# Changing a minibinder against the histidine kinase AtoS

The surface that this binder covered was a spread of beta strands and their adjoining loops on AtoS, a sensory histidine kinase from Gammaproteobacteria. Let me take you across it with a 71-residue minibinder.

The target sequence: MAVIAIDRQGDVTTMNPAAEVITGYQRHELVGQPYSMLFDNTQFYSPVLDTLEHGTEHVALEISFPGRDRTIELSVTTSRIHNTHGEMIGALVIFSDLTARKRNPAPHGASRNASPHWVS

The starting binder: MKKLDVVKFYDSYVVWLLEIDEAVNILPVKQVAYIDGNKLYVLSPLTEEQLQEIIKFARENGIDIIEIKYN

Computed backbone of the complex, before any changes:
């Protein structure tokens, strides 16, 4: 599961190795850079910008990400980061690559008819 | 199943909780703690086991927690 942290100014503060693999960017290229380098908020409503400005927490929002080599389908979850006084100091962005799952259906996460399961 | 993870945020660490016991990989996330210096700030109720996991994560990142603050 890929993780990126964003500060209040919209700059990337950290990213894990899974995020490097999915985005095609190394941590050194993105840390200290604006989050907008990863998402085009003019084509897609930017979930991170919405979380930072309006406090919206997105869960499993599907977006198309323009990766280094090609467009990647992502499931994106965003949440605020707070300091000890309850002040918002940034956002956490968690995402996973849906491309392989859509081409090679897995038993988890998308099994709507594989078994009689708890969700419609 | 709940899993703790720690994300570095500048000179601090953000501790978040992921619930994995659901059938889908799409899970809500919640910040449960914050580490600044050698202090652990607890933002949501944690079990003793979860507290020890956080202290272990901090030690693995070179931080000895010397004070735990609630709220």
């Amino acid at each position: 599961m890929a993780v990126i942290a964003i500060d209040r100014q919209g700059d990337v503060t950290t990213m894990n190795p899974a995020a490097e693999v999915i985005t095609g960017y190394q941590r050194h290229e993105l840390v200290g850079q604006p989050y907008s380098m990863l998402f085009d908020n003019t084509q897609f409503y930017s979930p991170v910008l919405d979380t930072l400005e309006h406090g919206t927490e997105h869960v499993a929002l599907e977006i198309s990400f323009p990766g280094r080599d090609r467009t990647i389908e992502l499931s994106v979850t965003t949440s605020r980061i707070h300091n000890t006084h309850g002040e918002m100091i940034g956002a956490l962005v968690i995402f996973s690559d849906l491309t392989a799952r859509k081409r090679n259906p897995a038993p988890h996460g998308a099994s709507r008819n594989a078994s009689p399961h708890w969700v419609s | 199943m709940k899993k703790l993870d720690v994300v570095k945020f500048y000179d601090s660490y953000v501790v978040w909780l992921l619930e994995i016991d659901e059938a889908v990989n799409i899970l809500p996330v919640k910040q449960v703690a914050y580490i600044d210096g050698n202090k652990l700030y607890v933002l949501s109720p944690l079990t003793e086991e979860q507290l020890q996991e956080i202290i272990k994560f901090a030690r693995e990142n070179g931080i000895d927690i010397i004070e735990i603050k609630y709220n």

The structures were predicted, and every verdict on binding was computed from their interfaces, not measured. Each trial changed the best binder so far, which I'll call the working design, and was compared with it.

## Trial 1: p.Gln31Leu

The binder with p.Gln31Leu was predicted to bind less avidly than the starting design. In the binder's third strand, Gln31 had made a hydrogen bond to the backbone of target His82. A leucine side chain cannot do that, which may explain the loss, although the variant's placement was uncertain.

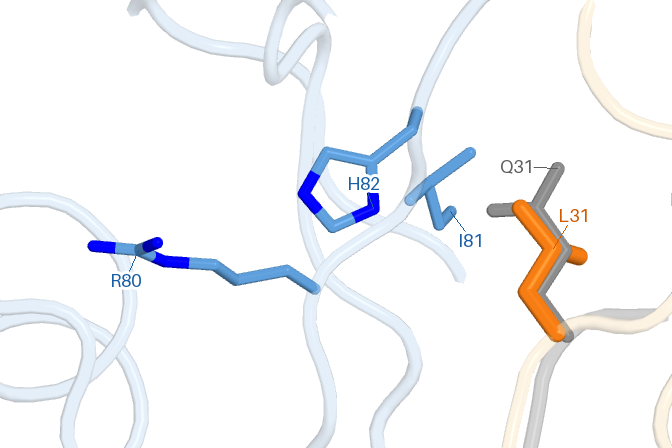
Here is p.Gln31Leu beside target Arg80, Ile81 and His82, overlaid on the earlier pose, with the old side chain gray, the new orange and the target blue. Dashes in these pictures mark polar contacts in a single prediction; a bond that most other predictions lack is treated as absent in the text.

## Trial 2: p.Val14Trp/p.Ala23Asn/p.Ile26Trp

Relative to the working design, p.Val14Trp/p.Ala23Asn/p.Ile26Trp seemed, in the prediction, to strongly disfavor complex formation. Binder Val14, in the second strand, had rested against target Ile81. In a binder loop, Ile26 had met target Ala60, while Ala23 had no regular partner. Perhaps two tryptophans were too bulky, but I couldn't separate the changes or trust the resulting pose.

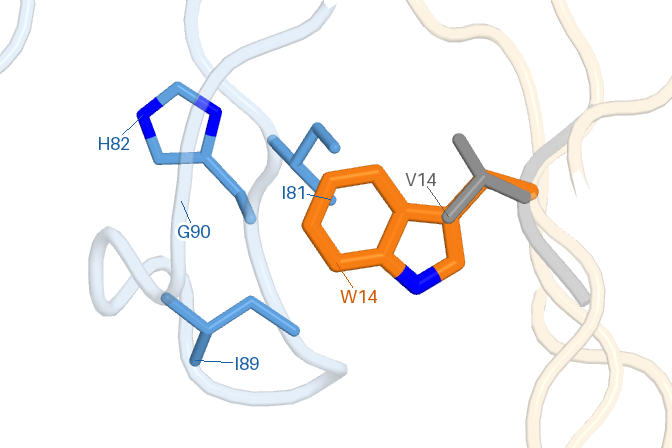
This overlay on the earlier pose shows p.Val14Trp near target Ile81, His82 and Ile89.

## Trial 3: p.Phe9His

As I read the prediction, p.Phe9His was a loss for binding. From the binder's first strand, Phe9 had nestled among target Asp7, Thr13, Ile81 and Ile89. Histidine's smaller, more polar ring presumably suited those isoleucines less well, though its own contacts remained unclear.

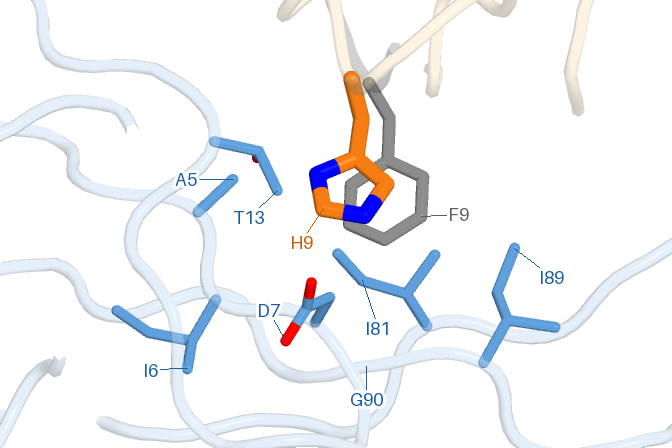
Overlaid on the earlier pose, p.Phe9His appears among target Asp7, Thr13, Ile81 and Ile89.

## Trial 4: p.Tyr10Phe/p.Val14Ile/p.Trp16Lys

The p.Tyr10Phe/p.Val14Ile/p.Trp16Lys variant probably bound far worse, as modelled, and could not be placed reliably. The binder lost the hydroxyl of loop residue Tyr10, which had hydrogen-bonded to target Asp7, and gained bulk beside target Ile81. Second-strand Trp16, which had covered target Leu92, became a charged residue. Any of these could have hurt.

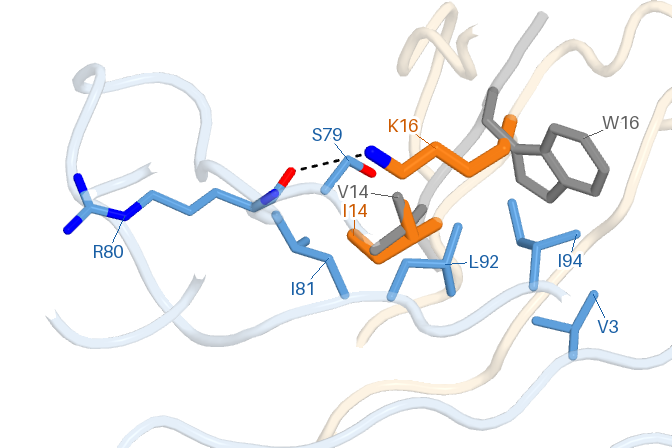
Here are p.Trp16Lys and p.Val14Ile with target Ile81, Leu92 and Ile94.

## Trial 5: p.Phe9Lys/p.Asn25Gln/p.Leu43Tyr

For your notes, p.Phe9Lys/p.Asn25Gln/p.Leu43Tyr was computed to bind far less tightly than the working design. In the binder's loops, Asn25 had only grazed target Met1, and Leu43 had lacked a lasting contact. I suspected the lysine, a charge replacing a ring beside two target isoleucines, but it wasn't tested alone and no dependable structure emerged.

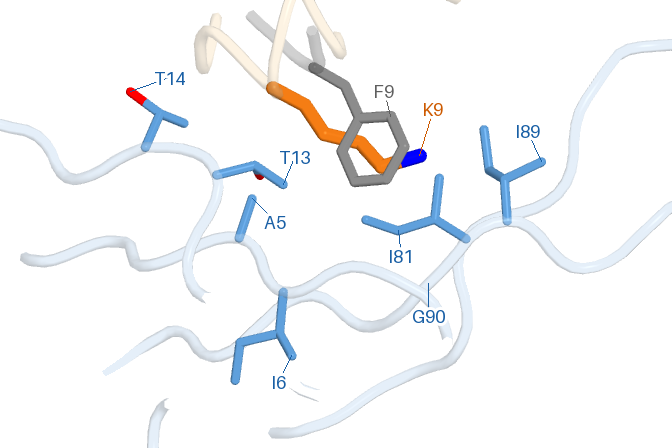
This is p.Phe9Lys near target Thr13, Ile81 and Ile89.

## Trial 6: p.Val14Leu/p.Pro28Tyr/p.Gln31Tyr

The binder with p.Val14Leu/p.Pro28Tyr/p.Gln31Tyr was expected to bind far less avidly. Binder Val14 had touched target Ile81 and binder Gln31 had bonded to target His82, while third-strand Pro28 had no consistent partner. All three side chains grew, so crowding or the loss of that bond was plausible. The model was too uncertain to say which.

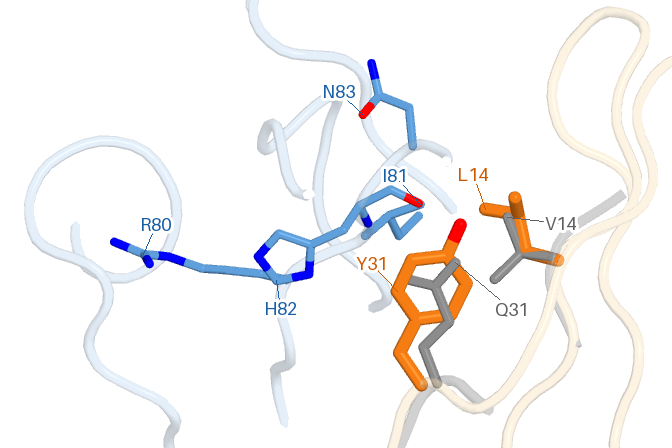
On the earlier pose, p.Gln31Tyr and p.Val14Leu appear beside target Arg80 through Asn83.

## Trial 7: p.Phe9Pro

Against the working design, p.Phe9Pro seemed to sharply disfavor the predicted complex, leaving its arrangement in doubt. Proline removed the ring that had met target Ile81 and Ile89. It also lacks a backbone amide hydrogen, so it may have disrupted the binder's first strand.

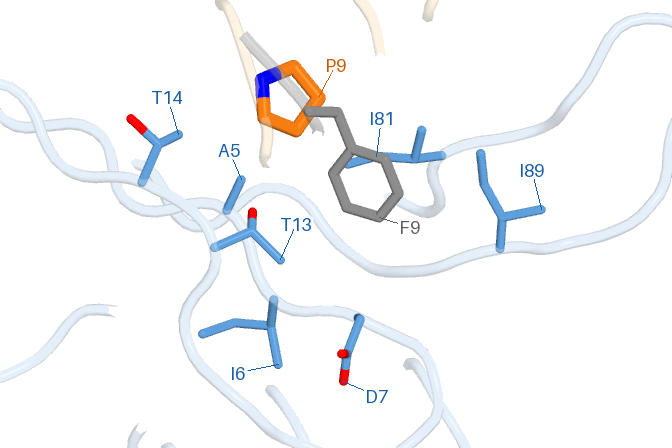
The earlier pose is overlaid with p.Phe9Pro near target Asp7, Thr13, Ile81 and Ile89.

## Trial 8: p.Ile66Thr

To my eye, p.Ile66Thr was a non-event for predicted binding. Neither side chain at this binder loop position kept contact with the target, which likely explained the indifference. The starting binder remained the working design.

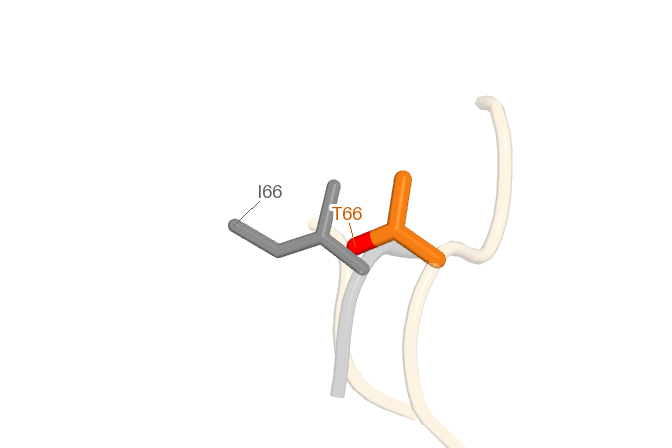
Here is p.Ile66Thr, with no target residue close enough to draw.

## Trial 9: p.Lys8Gly

The p.Lys8Gly variant probably bound worse, going by the prediction. Binder Lys8 had merely brushed target Thr13 and Thr14, and the new pose was unreliable, so contacts explained little. Flexible glycine may have loosened the strand carrying binder Phe9.

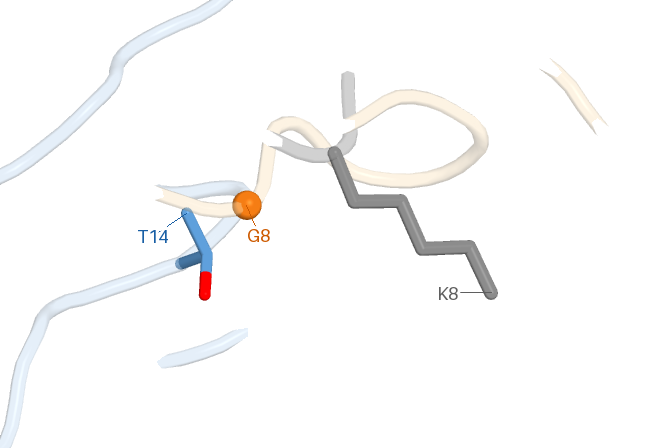
This is p.Lys8Gly beside target Thr14.

## Trial 10: p.Gln31Arg

Note that p.Gln31Arg was predicted to bind far less tightly than the working design. Arginine can donate hydrogen bonds, but it is longer than glutamine and charged, and perhaps couldn't meet the backbone of target His82 in the same way. There was no trustworthy pose to check.

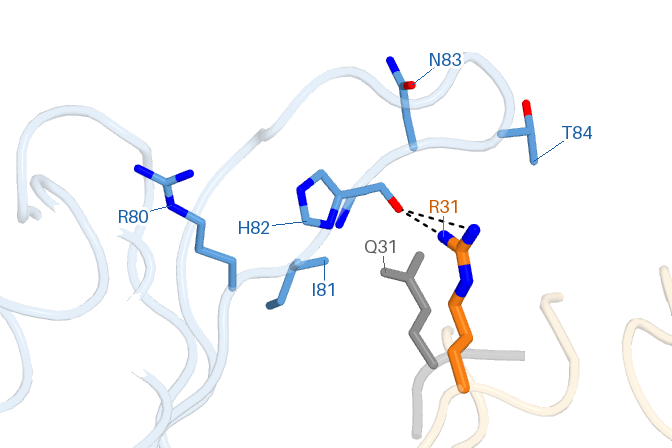
You see p.Gln31Arg alongside target Arg80 through Thr84.

## Trial 11: p.Phe9Met

The binder with p.Phe9Met was expected to bind less avidly. Methionine kept the position hydrophobic, yet gave no convincing placement. I inferred that the patch around target Ile81 and Ile89 preferred phenylalanine's broad, flat shape as well as its greasiness.

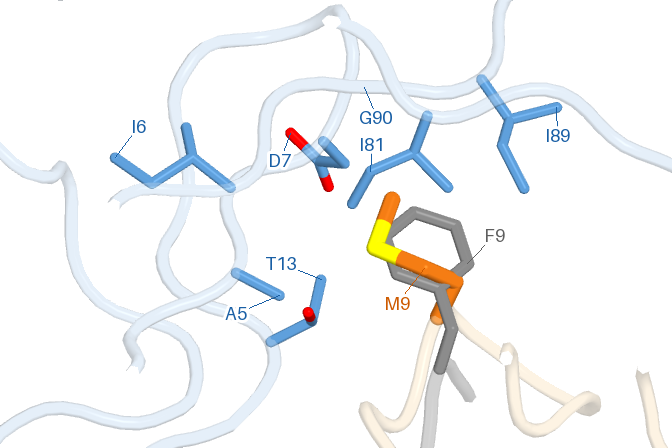
Here p.Phe9Met appears among target Asp7, Thr13, Ile81 and Ile89.

## Trial 12: p.Tyr10Asn

Relative to the working design, p.Tyr10Asn seemed to disfavor complex formation in the calculation. Binder Tyr10 had lain against target Asp7 and Thr13, hydrogen-bonding to the aspartate. Asparagine was possibly too short to do both jobs, though its position was unresolved.

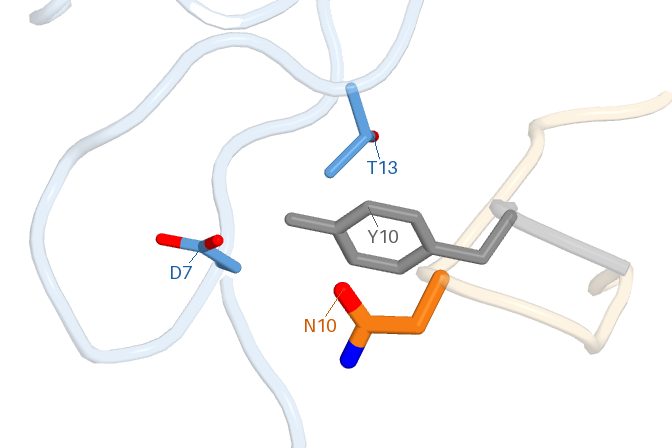
This is p.Tyr10Asn with target Asp7 and Thr13.

## Trial 13: p.Trp16Phe

The way I saw it, p.Trp16Phe was a gain for predicted binding. Tryptophan had contacted target Leu92, whereas phenylalanine reached both Leu92 and Ile94. The smaller, wholly nonpolar ring apparently fitted these aliphatic side chains better. This variant became the working design.

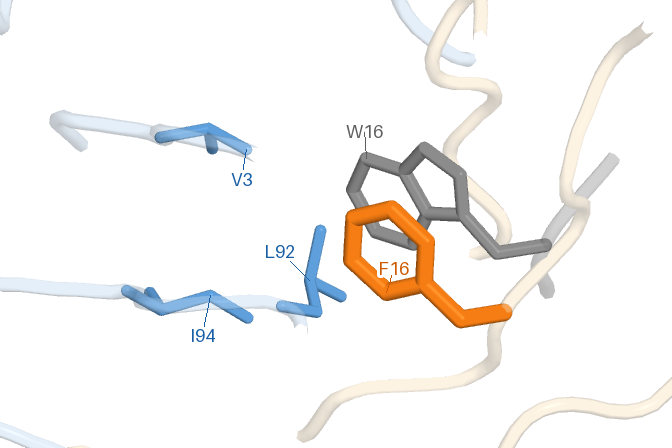
You see p.Trp16Phe near target Val3, Leu92 and Ile94.

## Trial 14: p.Tyr34Ile

The p.Tyr34Ile variant probably bound better, as modelled. In the binder's third strand, tyrosine had leaned on target Thr84 and Ile89; isoleucine met Asn83 and Thr84. The pose shifted, and binder Lys8 gained a backbone hydrogen bond to target Thr14. A compact, strand-favoring residue may have let the binder settle differently. The change was carried forward.

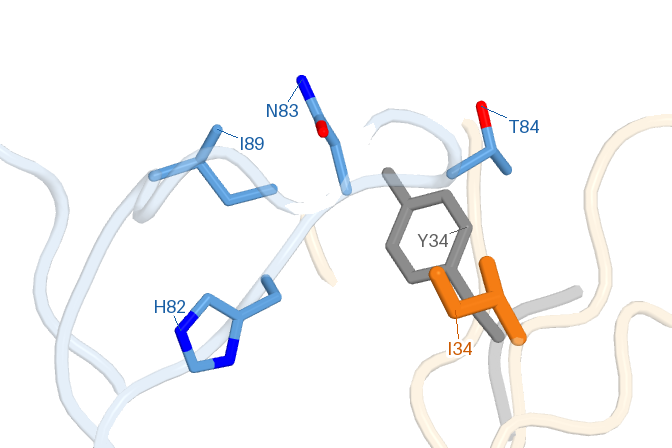
Here is p.Tyr34Ile beside target Asn83, Thr84 and Ile89.

## Trial 15: p.Val24Asp

For your notes, p.Val24Asp was computed to bind about as tightly as the working design. This binder loop position traded a backbone hydrogen bond to target Arg101 for a glancing touch, and binder Ile20 lost contact with target Met1. The contacts didn't explain why that cost so little. Valine stayed.

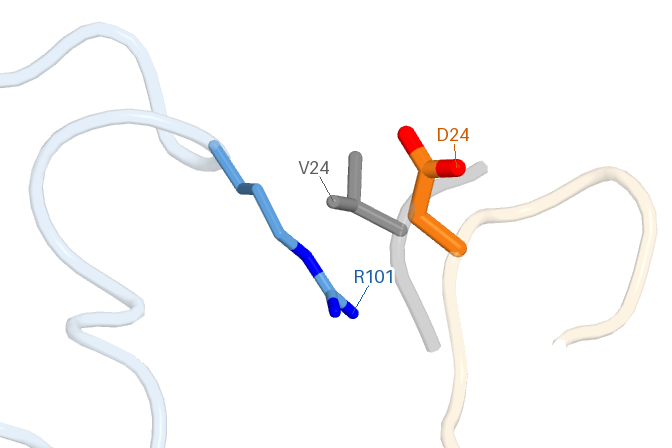
This is p.Val24Asp beside target Arg101.

## Trial 16: p.Asp5Leu/p.Ala23Asp/p.Pro28Ser

The binder with p.Asp5Leu/p.Ala23Asp/p.Pro28Ser was predicted to bind far more avidly. In its first strand, Asp5 had scarcely reached target Val3, but leucine tucked against Val3, Ile94, His117 and Trp118. Binder position 23 skimmed target Arg101 before and after, while position 28 loosened its contact with target Val59.

The pose shifted, costing binder Lys8 its bond to target Thr14 and binder Ile20 its contact with target Met1. New hydrophobic packing could have outweighed those losses, but no variant isolated the leucine. All three changes entered the working design.

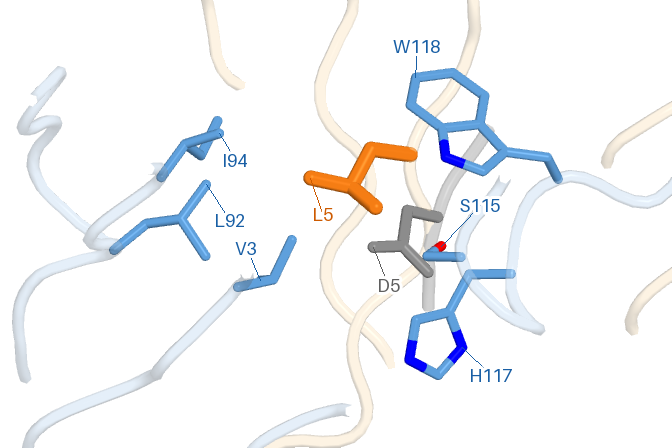
Here p.Asp5Leu appears among target Val3, Ile94, His117 and Trp118.

## Trial 17: p.Lys8Ile

Compared with the working design, p.Lys8Ile seemed to leave predicted complex formation unaffected. Lysine had lightly touched target Thr14 and His117, and isoleucine just brushed Thr14. Together with the earlier glycine result, this suggested that supporting the strand mattered more here than charge. Lysine was retained.

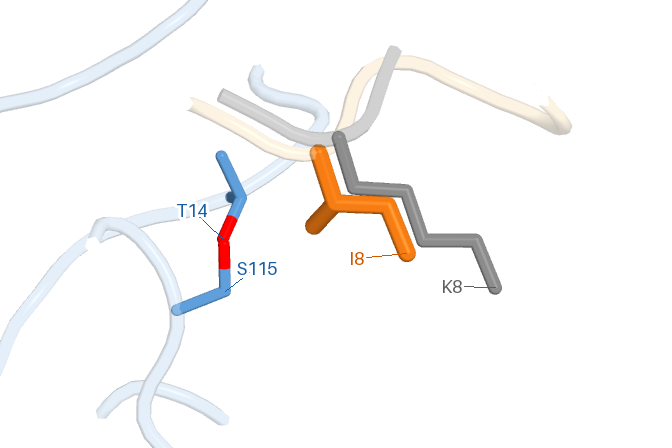
You see p.Lys8Ile near target Thr14 and Ser115.

## Trial 18: p.Gln31Leu

As I read it, p.Gln31Leu, now made in the updated working design, was a large loss for predicted binding. Leucine still lay against target His82, but the hydrogen bond to its backbone was gone. Elsewhere, binder Asp23 gained a backbone hydrogen bond to target Arg101, and binder Glu53 met target Val119 and Ser120. These apparently couldn't substitute for the glutamine's bond, and the change was dropped.

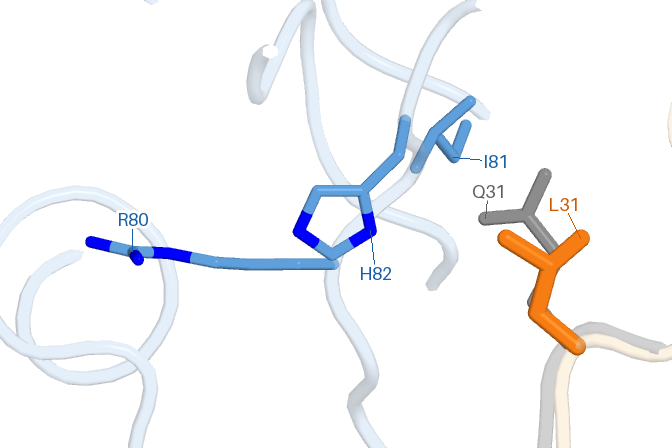
Here is p.Gln31Leu with target Arg80, Ile81 and His82.

## Trial 19: p.Ser44Glu

The p.Ser44Glu variant probably bound about equally, by the prediction. Neither residue in this binder loop engaged the target consistently, so the added charge presumably had little to act on. Serine stayed.

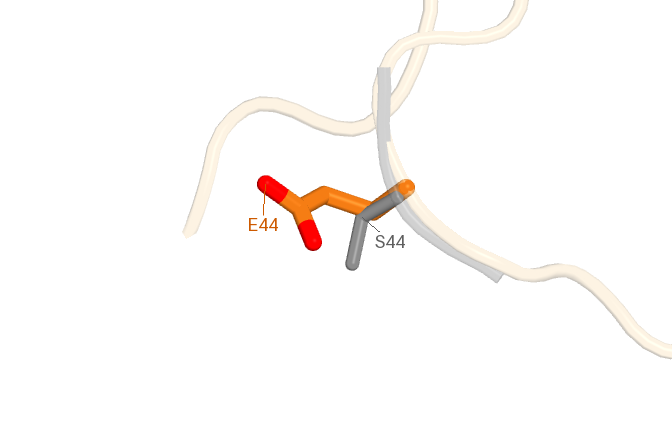
This is p.Ser44Glu, with no target residue near enough to show.

## What this target wanted from a binder

The best design overall came from trial 16 and was predicted to bind far better than the start. It carried p.Asp5Leu/p.Trp16Phe/p.Ala23Asp/p.Pro28Ser/p.Tyr34Ile.

Its sequence: MKKLLVVKFYDSYVVFLLEIDEDVNILSVKQVAIIDGNKLYVLSPLTEEQLQEIIKFARENGIDIIEIKYN

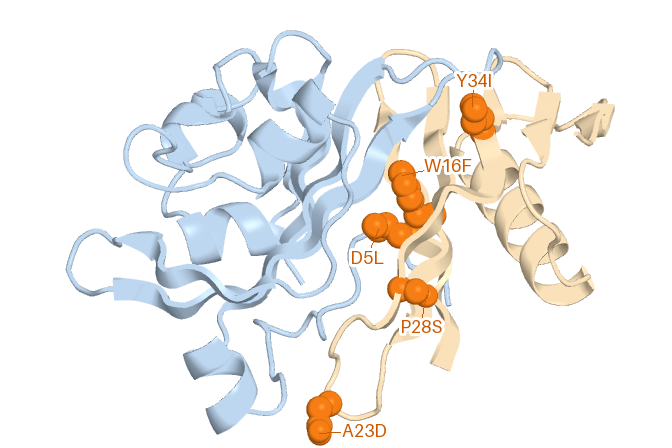
The final complex shows the target in pale blue, the binder in pale orange, and side chains differing from the start as orange spheres.

So what should you take home? The predictions favored a hydrophobic binder face fitted to the target's strands. In the final model, binder Phe9 lay among target Ala5, Ile6, Asp7, Thr13, Ile81 and Ile89. Binder Val14 met target Ile81, and Phe16, preferred over tryptophan, met target Ile81 and Leu92. Binder Leu5, favored as part of a triple change, shared target Ile94 and Trp118 with binder Leu18. Beside target Asn83 and Thr84, isoleucine was preferred to tyrosine at binder position 34.

The predictions also favored keeping two polar links: binder Gln31 to the backbone of target His82, and binder Tyr10 to target Asp7.

They argued against replacing binder Phe9 or Gln31, shortening Tyr10 to asparagine, and putting glycine or proline into the first strand. More tentatively, since those changes came in groups, they discouraged extra bulk at binder positions 14 and 26 and charge on the hydrophobic face. The changes at binder loop positions 44 and 66, away from the target, left predicted binding about where it was.